Student: The target is a ryanodine receptor Ryr domain-containing protein, possibly just one domain of it, and the site is mostly helices with some adjoining loops.

The target sequence: MENEIELIARVVHQANRVLQLHAGEENLSPKWDEAPEWQTESCIEGVQHALAGVTPITLHELWSDKKRADGWVYGEVKDEVKKTHPCLVPYLRLPESQKIKDLMFLEIVRAFRDHKNASKECWACSELDPKIAEDVANCFVCGRGLS

The starting nanobody: QVQLQESGGGLVQAGGSLRLSCAASGNIYNPLLMGWYRQAPGKERELVASIYTNGKTNYADSVKGRFTISRDNAKNTVYLQMNSLKPEDTAVYYCAALYVYGWNPYDNDNGEFDYWGQGTQVTVSS

Backbone model:
Amino acid sequence: MENEIELIARVVHQANRVLQLHAGEENLSPKWDEAPEWQTESCIEGVQHALAGVTPITLHELWSDKKRADGWVYGEVKDEVKKTHPCLVPYLRLPESQKIKDLMFLEIVRAFRDHKNASKECWACSELDPKIAEDVANCFVCGRGLS
Amino acid sequence: QVQLQESGGGLVQAGGSLRLSCAASGNIYNPLLMGWYRQAPGKERELVASIYTNGKTNYADSVKGRFTISRDNAKNTVYLQMNSLKPEDTAVYYCAALYVYGWNPYDNDNGEFDYWGQGTQVTVSS
Repeated sequence: MENEIELIARVVHQANRVLQLHAGEENLSPKWDEAPEWQTESCIEGVQHALAGVTPITLHELWSDKKRADGWVYGEVKDEVKKTHPCLVPYLRLPESQKIKDLMFLEIVRAFRDHKNASKECWACSELDPKIAEDVANCFVCGRGLS
Repeated sequence: QVQLQESGGGLVQAGGSLRLSCAASGNIYNPLLMGWYRQAPGKERELVASIYTNGKTNYADSVKGRFTISRDNAKNTVYLQMNSLKPEDTAVYYCAALYVYGWNPYDNDNGEFDYWGQGTQVTVSS
């Protein structure tokens, strides 16, 4: 159980690094085995939240409420003296690069949960548009062949 | 609104014990990391101990074997059991908490504590 959570966390962390490379981000997250403890523990906790059905919108709203209660306001650059943070916007107005990381994370976590129950019908296969399914050789959720 | 409330400080003889408590209120989710810092007059604030939601701990070398940090996630409360106290442990002790967005921290997060308590005085007489 705990090893499975850490396995999922490693996968989503590595996938996030691919998104960072694609987006041209200046500071890539370190590889899992080199990452600071707070980052790996945050990722592990995030996997647990996703398995429990907590959404990225809910997590963002809670984080935002905490920051605003402590006097933080929106600003283009994070500034601890002025208490400004660029992510103090509604979730849907976050940069697409942030939102795609959340969606990828959530879909990967769900894929592991649903694959663990492989004897059951895959939610992604049953909801895929047939035209989209023709473009994909295998379901990214369960690994089943679609063509 | 997140608020951290410390309790349990006081005056104690060298060799004695104290137990500090800190309750976090204002958020139904547990902080990822809670910890204790201390600051003696004229010195910089230093980490004493910290503990993650899963129970993983870190200690300053100066307190290892004497201090024990623990937390009750149901109450969002962290505890510091301080045994074998020495005069050099005299300081104001601050509770701290770190909440992160979850699994994918924002680009400008650096893992530093977001919230601090008001502090509680611990005085160890020789």

How is each step judged?

Tutor: Structures and binding outcomes alike are computer predictions, with nothing measured. Each step is compared with the baseline, the best design so far. Numbering runs sequentially along each chain and follows no antibody scheme.

Student: What does N54R in CDR2 do?

Tutor: It is predicted to be advantageous and enters the baseline. Asn54 hydrogen-bonds to the target's Glu41, whereas arginine forms salt bridges with Glu6 and Glu41 and rests against Ile44. A long, positive side chain seems to suit this acidic patch, although the binder's Lys56 gives up its own bridge to Glu41.

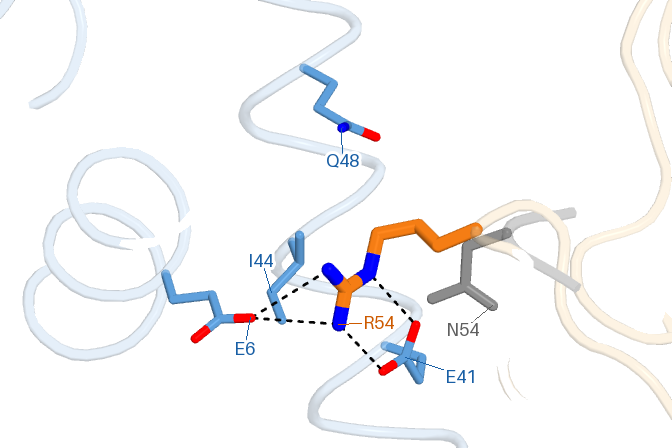
N54R near target Glu6, Glu41, Ile44 and Gln48, with the old side chain gray, the new one orange and target residues blue. Dashes in these pictures mark polar contacts in a single prediction; the description keeps to bonds found in a majority of the models.

Student: And T53N in CDR2 with D107N in CDR3?

Tutor: The pair is computed to be unfavorable and is dropped. Asn53 turns threonine's faint contact with target Glu45 into a hydrogen bond. Asn107, however, trades aspartate's salt bridges to target Lys67 and Lys78, and hydrogen bonds to Trp63 and His85, for a bond to Gln98. The pose shifts. Losing the charge may be responsible, but neither swap is isolated.

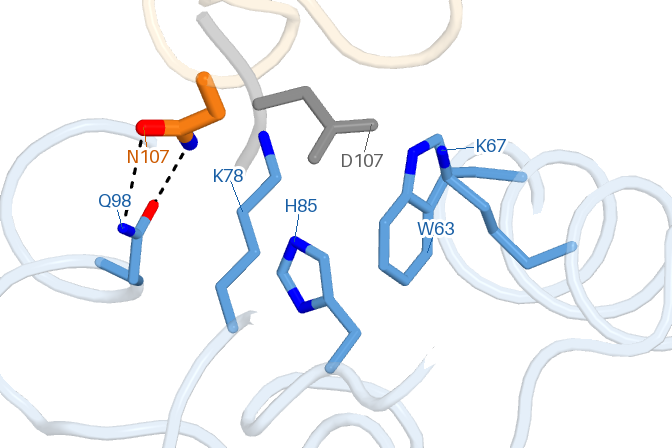
D107N among target Trp63, Lys67, Lys78, His85 and Gln98.

Student: What about N30D in CDR1 with R54K?

Tutor: By the model, that design is far less likely to bind. In the baseline, Asn30 grazes target Glu45 while Arg54 bridges Glu6 and Glu41. The variant cannot be placed reliably, so contacts don't reveal which swap is responsible.

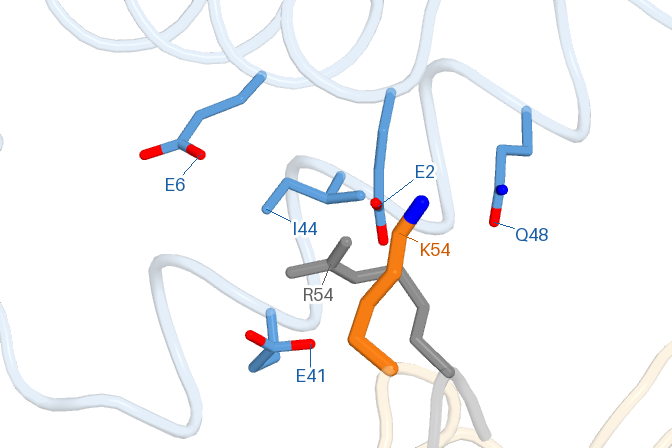
R54K near target Glu2, Glu6, Glu41, Ile44 and Gln48.

Student: How does Y52H in CDR2 fare?

Tutor: It is predicted to be very damaging. Tyr52 lies against target Glu37, Trp38 and Glu41 and hydrogen-bonds to Trp38's backbone. Histidine bonds to Glu37 and still meets Glu41, but loses Trp38, and the pose moves. The smaller ring probably cannot span this surface.

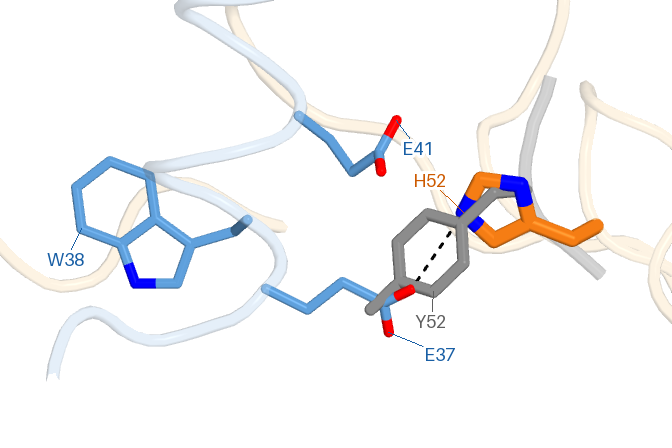
Y52H beside target Glu37, Trp38 and Glu41.

Student: And W103Y in CDR3?

Tutor: The swap is predicted to be tolerated, without gain, so Trp103 stays. Tryptophan contacts target Asn16, Lys101, Met104 and Phe105 and hydrogen-bonds to Asp102. Tyrosine keeps Phe105, reaches Ala50, Pro56, Leu59 and Leu106, and bonds to Val54's backbone. This largely hydrophobic region apparently accommodates either ring.

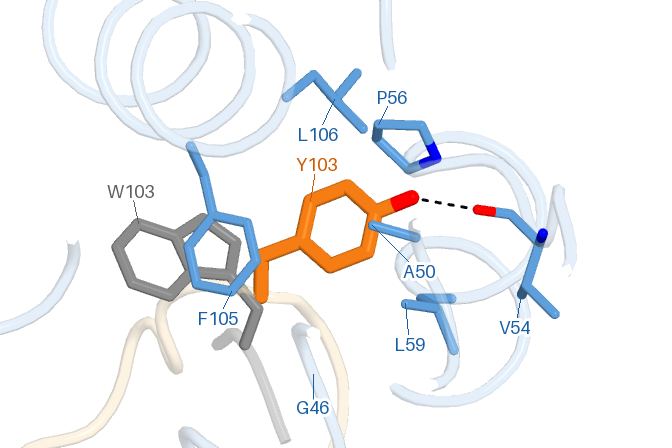
W103Y among target Ala50, Val54, Pro56, Leu59, Phe105 and Leu106.

Student: What happens with R54D?

Tutor: Binding becomes less likely in the model. Arginine's salt bridges and its contact with target Ile44 disappear, and aspartate puts a negative charge beside Glu41, where repulsion is plausible.

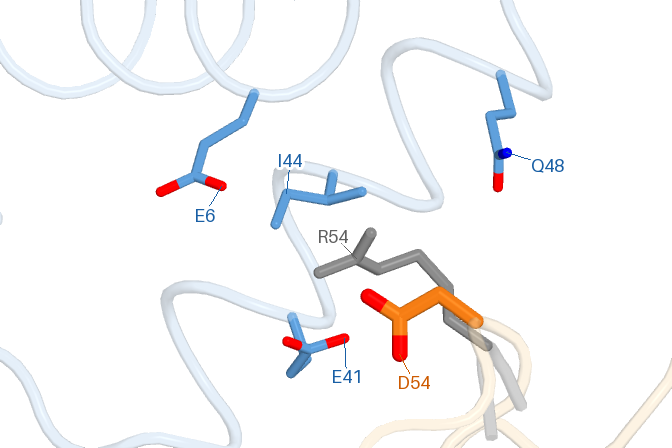
R54D near target Glu6, Glu41, Ile44 and Gln48.

Student: And G102S in CDR3?

Tutor: It is computed to be neutral and isn't kept. Glycine's backbone hydrogen bond to target Ser42 goes, and serine only brushes Leu59. The binder's Trp103 loses contacts, while its Leu32, Thr53 and Val100 settle against target Glu45, perhaps compensating.

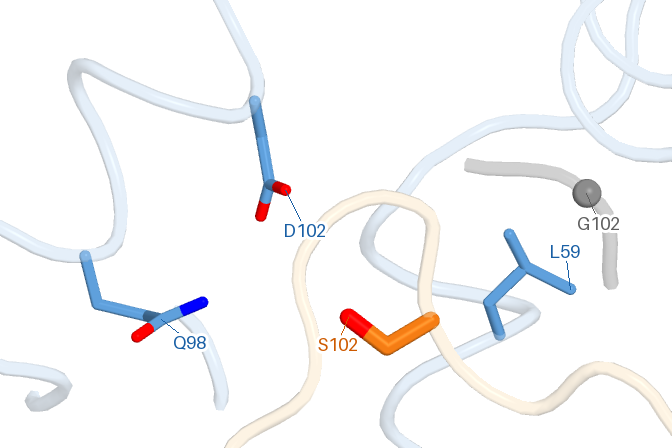
G102S near target Leu59, Gln98 and Asp102, with the old binder overlaid on the new pose.

Student: What about Y52R with D107V?

Tutor: Together they are computed to be highly unfavorable, and no dependable pose emerges. The swaps remove the ring lying against target Trp38 and the charge pairing with Lys67 and Lys78. Either loss could matter.

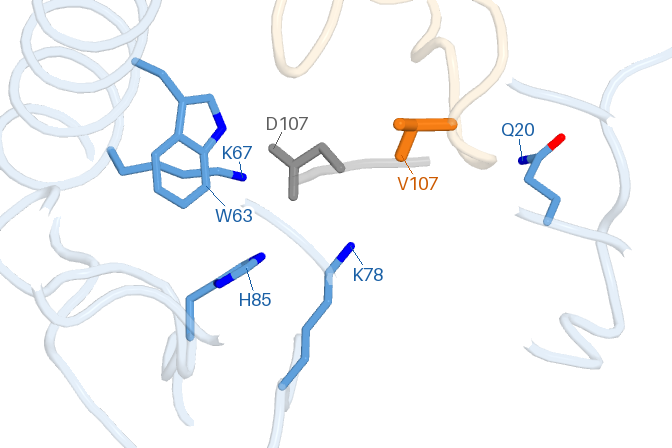
D107V overlaid on the earlier pose, near target Gln20, Trp63, Lys67, Lys78 and His85.

Student: And Y52K alone?

Tutor: This design is much less likely to bind, by the model, and its placement is uncertain. Lysine might seem suited to target Glu37 and Glu41, but charge apparently cannot replace tyrosine's broad ring and its hydrogen bond to Trp38.

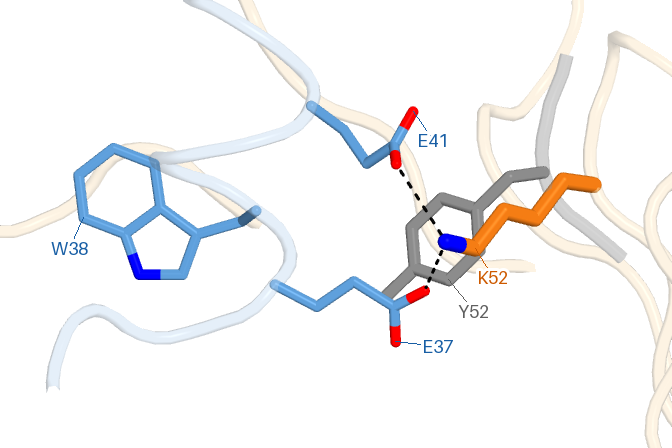
Y52K beside target Glu37, Trp38 and Glu41.

Student: How about Y52R with Y115Q in CDR3?

Tutor: That step is predicted to be severely damaging, with no trustworthy structure to inspect. It replaces both Tyr52 and the tyrosine that hydrogen-bonds to target Asp70. The single swaps at position 52 make Y52R the likelier cause, though Y115Q may contribute.

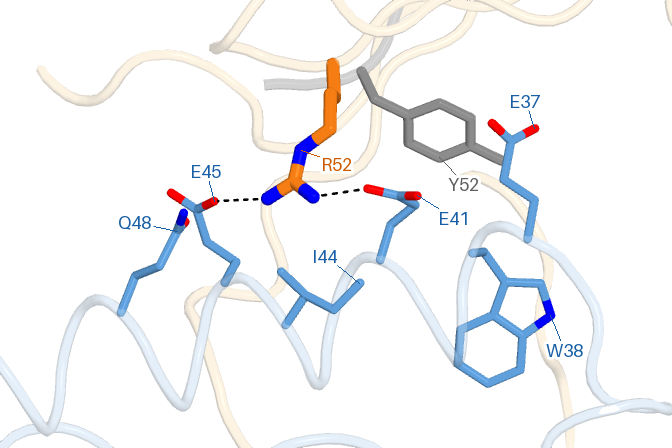
Y52R near target Glu37, Trp38, Glu41, Ile44, Glu45 and Gln48.

Student: What does N110M in CDR3 do?

Tutor: Modelled binding is about as likely as before, so the baseline keeps Asn110. Both side chains only skim target Trp38. The binder's Asp109 leaves Trp38 and gains a salt bridge to target Lys78, but also approaches the negative Glu80, changes that may cancel.

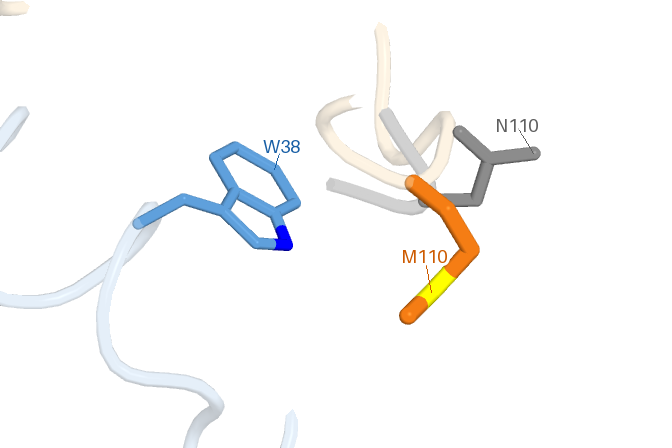
N110M beside target Trp38.

Student: And Y101F with N110I, both in CDR3?

Tutor: The pair is computed to be favorable, and both join the baseline. Tyr101 lies against target Leu62 and Trp63, while phenylalanine, lacking the hydroxyl, meets Leu62 and Lys66. Ile110 turns a glancing contact with target Trp38 into packing plus a hydrogen bond from its own backbone, and the binder's Val100 also reaches Trp38. Covering that ring with nonpolar side chains may help, though neither swap can take sole credit.

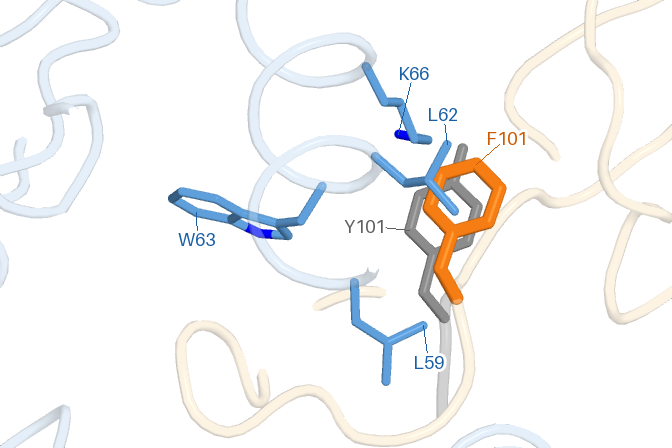
Y101F among target Leu59, Leu62, Trp63 and Lys66.

Student: What about L32A in CDR1 with T53V?

Tutor: The model makes binding far less likely and offers no reliable pose. Leu32 sits against target Trp38, Glu41 and Ser42, whereas Thr53 hardly reaches Glu45. Shortening leucine could leave a gap, but losing threonine's hydroxyl may matter too.

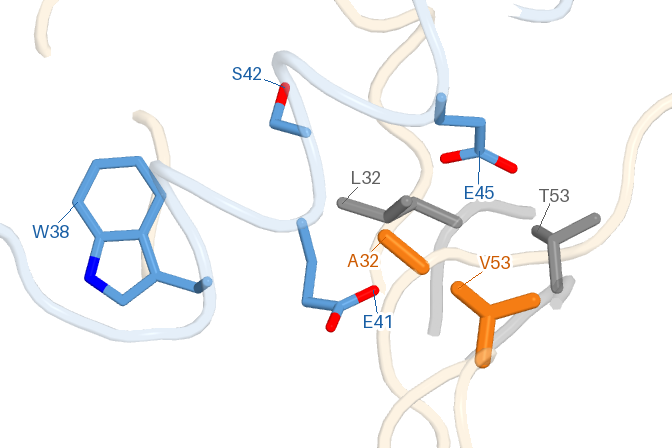
L32A and T53V near target Trp38, Glu41, Ser42 and Glu45.

Student: And R54N on this baseline?

Tutor: Restoring asparagine is predicted to be strongly damaging, so Arg54 remains. Here arginine bridges target Glu2 and Glu41 and leans on Ile44, while asparagine offers only a hydrogen bond to Glu41. The binder's Lys56 regains its bridge to Glu41, seemingly too little to compensate.

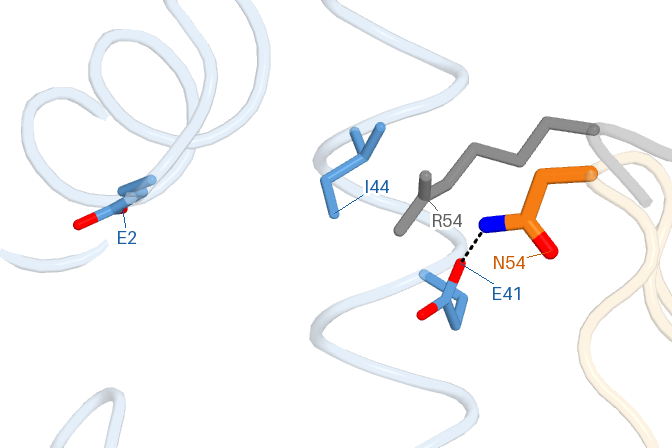
R54N near target Glu2, Glu41 and Ile44.

Student: How do N108Y and Y115E in CDR3 fare?

Tutor: They are predicted to be advantageous and are carried forward. Asn108 bonds to the backbone of target Asn27 and Leu28, while tyrosine bonds to Gln20 instead. Tyr115 by now only grazes target Lys66 and Asp70; glutamate forms a salt bridge with Lys66, despite sitting near Asp70's like charge. The binder's Val2 also meets Lys66. The new bridge may help, but the swaps' effects can't be separated.

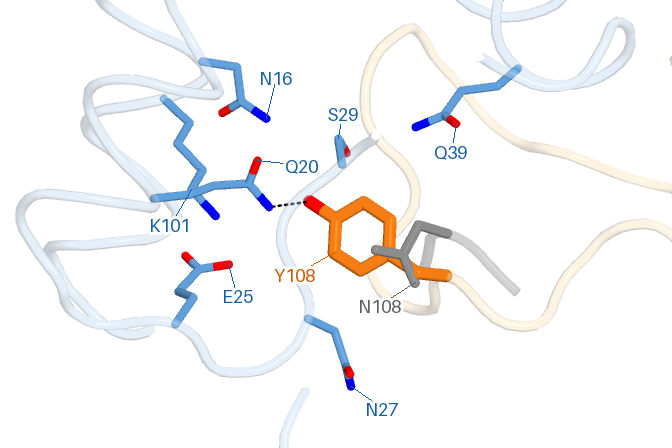
N108Y near target Asn16, Gln20, Glu25, Asn27 and Ser29.

Student: Which design is best overall?

Tutor: The one carrying N54R, Y101F, N108Y, N110I and Y115E. By the model, it is far more likely to bind than the start, and its interface is confidently predicted.

Its sequence: QVQLQESGGGLVQAGGSLRLSCAASGNIYNPLLMGWYRQAPGKERELVASIYTRGKTNYADSVKGRFTISRDNAKNTVYLQMNSLKPEDTAVYYCAALYVFGWNPYDYDIGEFDEWGQGTQVTVSS

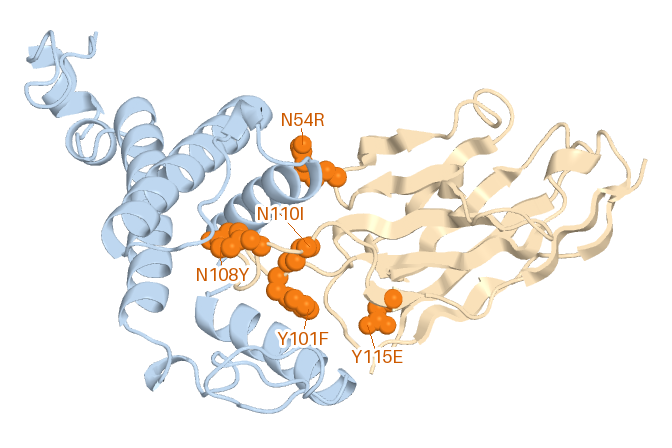
The final complex, with the target pale blue, the binder pale orange and side chains that differ from the start as orange spheres.

Student: So what does this target want from a binder?

Tutor: In CDR2, the predictions favor tyrosine at 52, lying across target Glu37, Trp38 and Glu41, and arginine at 54, pairing with Glu41. These have the clearest support from single swaps.

Paired swaps suggest nonpolar Leu32 and Ile110 around the target's Trp38, Phe101 against its Leu62, and Tyr108 reaching its Gln20. They also point to acidic side chains at 107 and 115, facing target Lys78 and Lys66. Binder position 103 accepts tryptophan or tyrosine beside target Phe105, and 102 accepts glycine or serine. The binder's Tyr106 nestles among target His60, Trp63 and Cys87, but is never varied.

The predictions disfavor histidine or lysine at 52 and aspartate or asparagine at 54. With less certainty about the cause, they also argue against arginine at 52, lysine at 54, shrinking Leu32 or neutralizing Asp107. Even on this acidic surface, positive charge appears useful only where it spares the aromatic packing.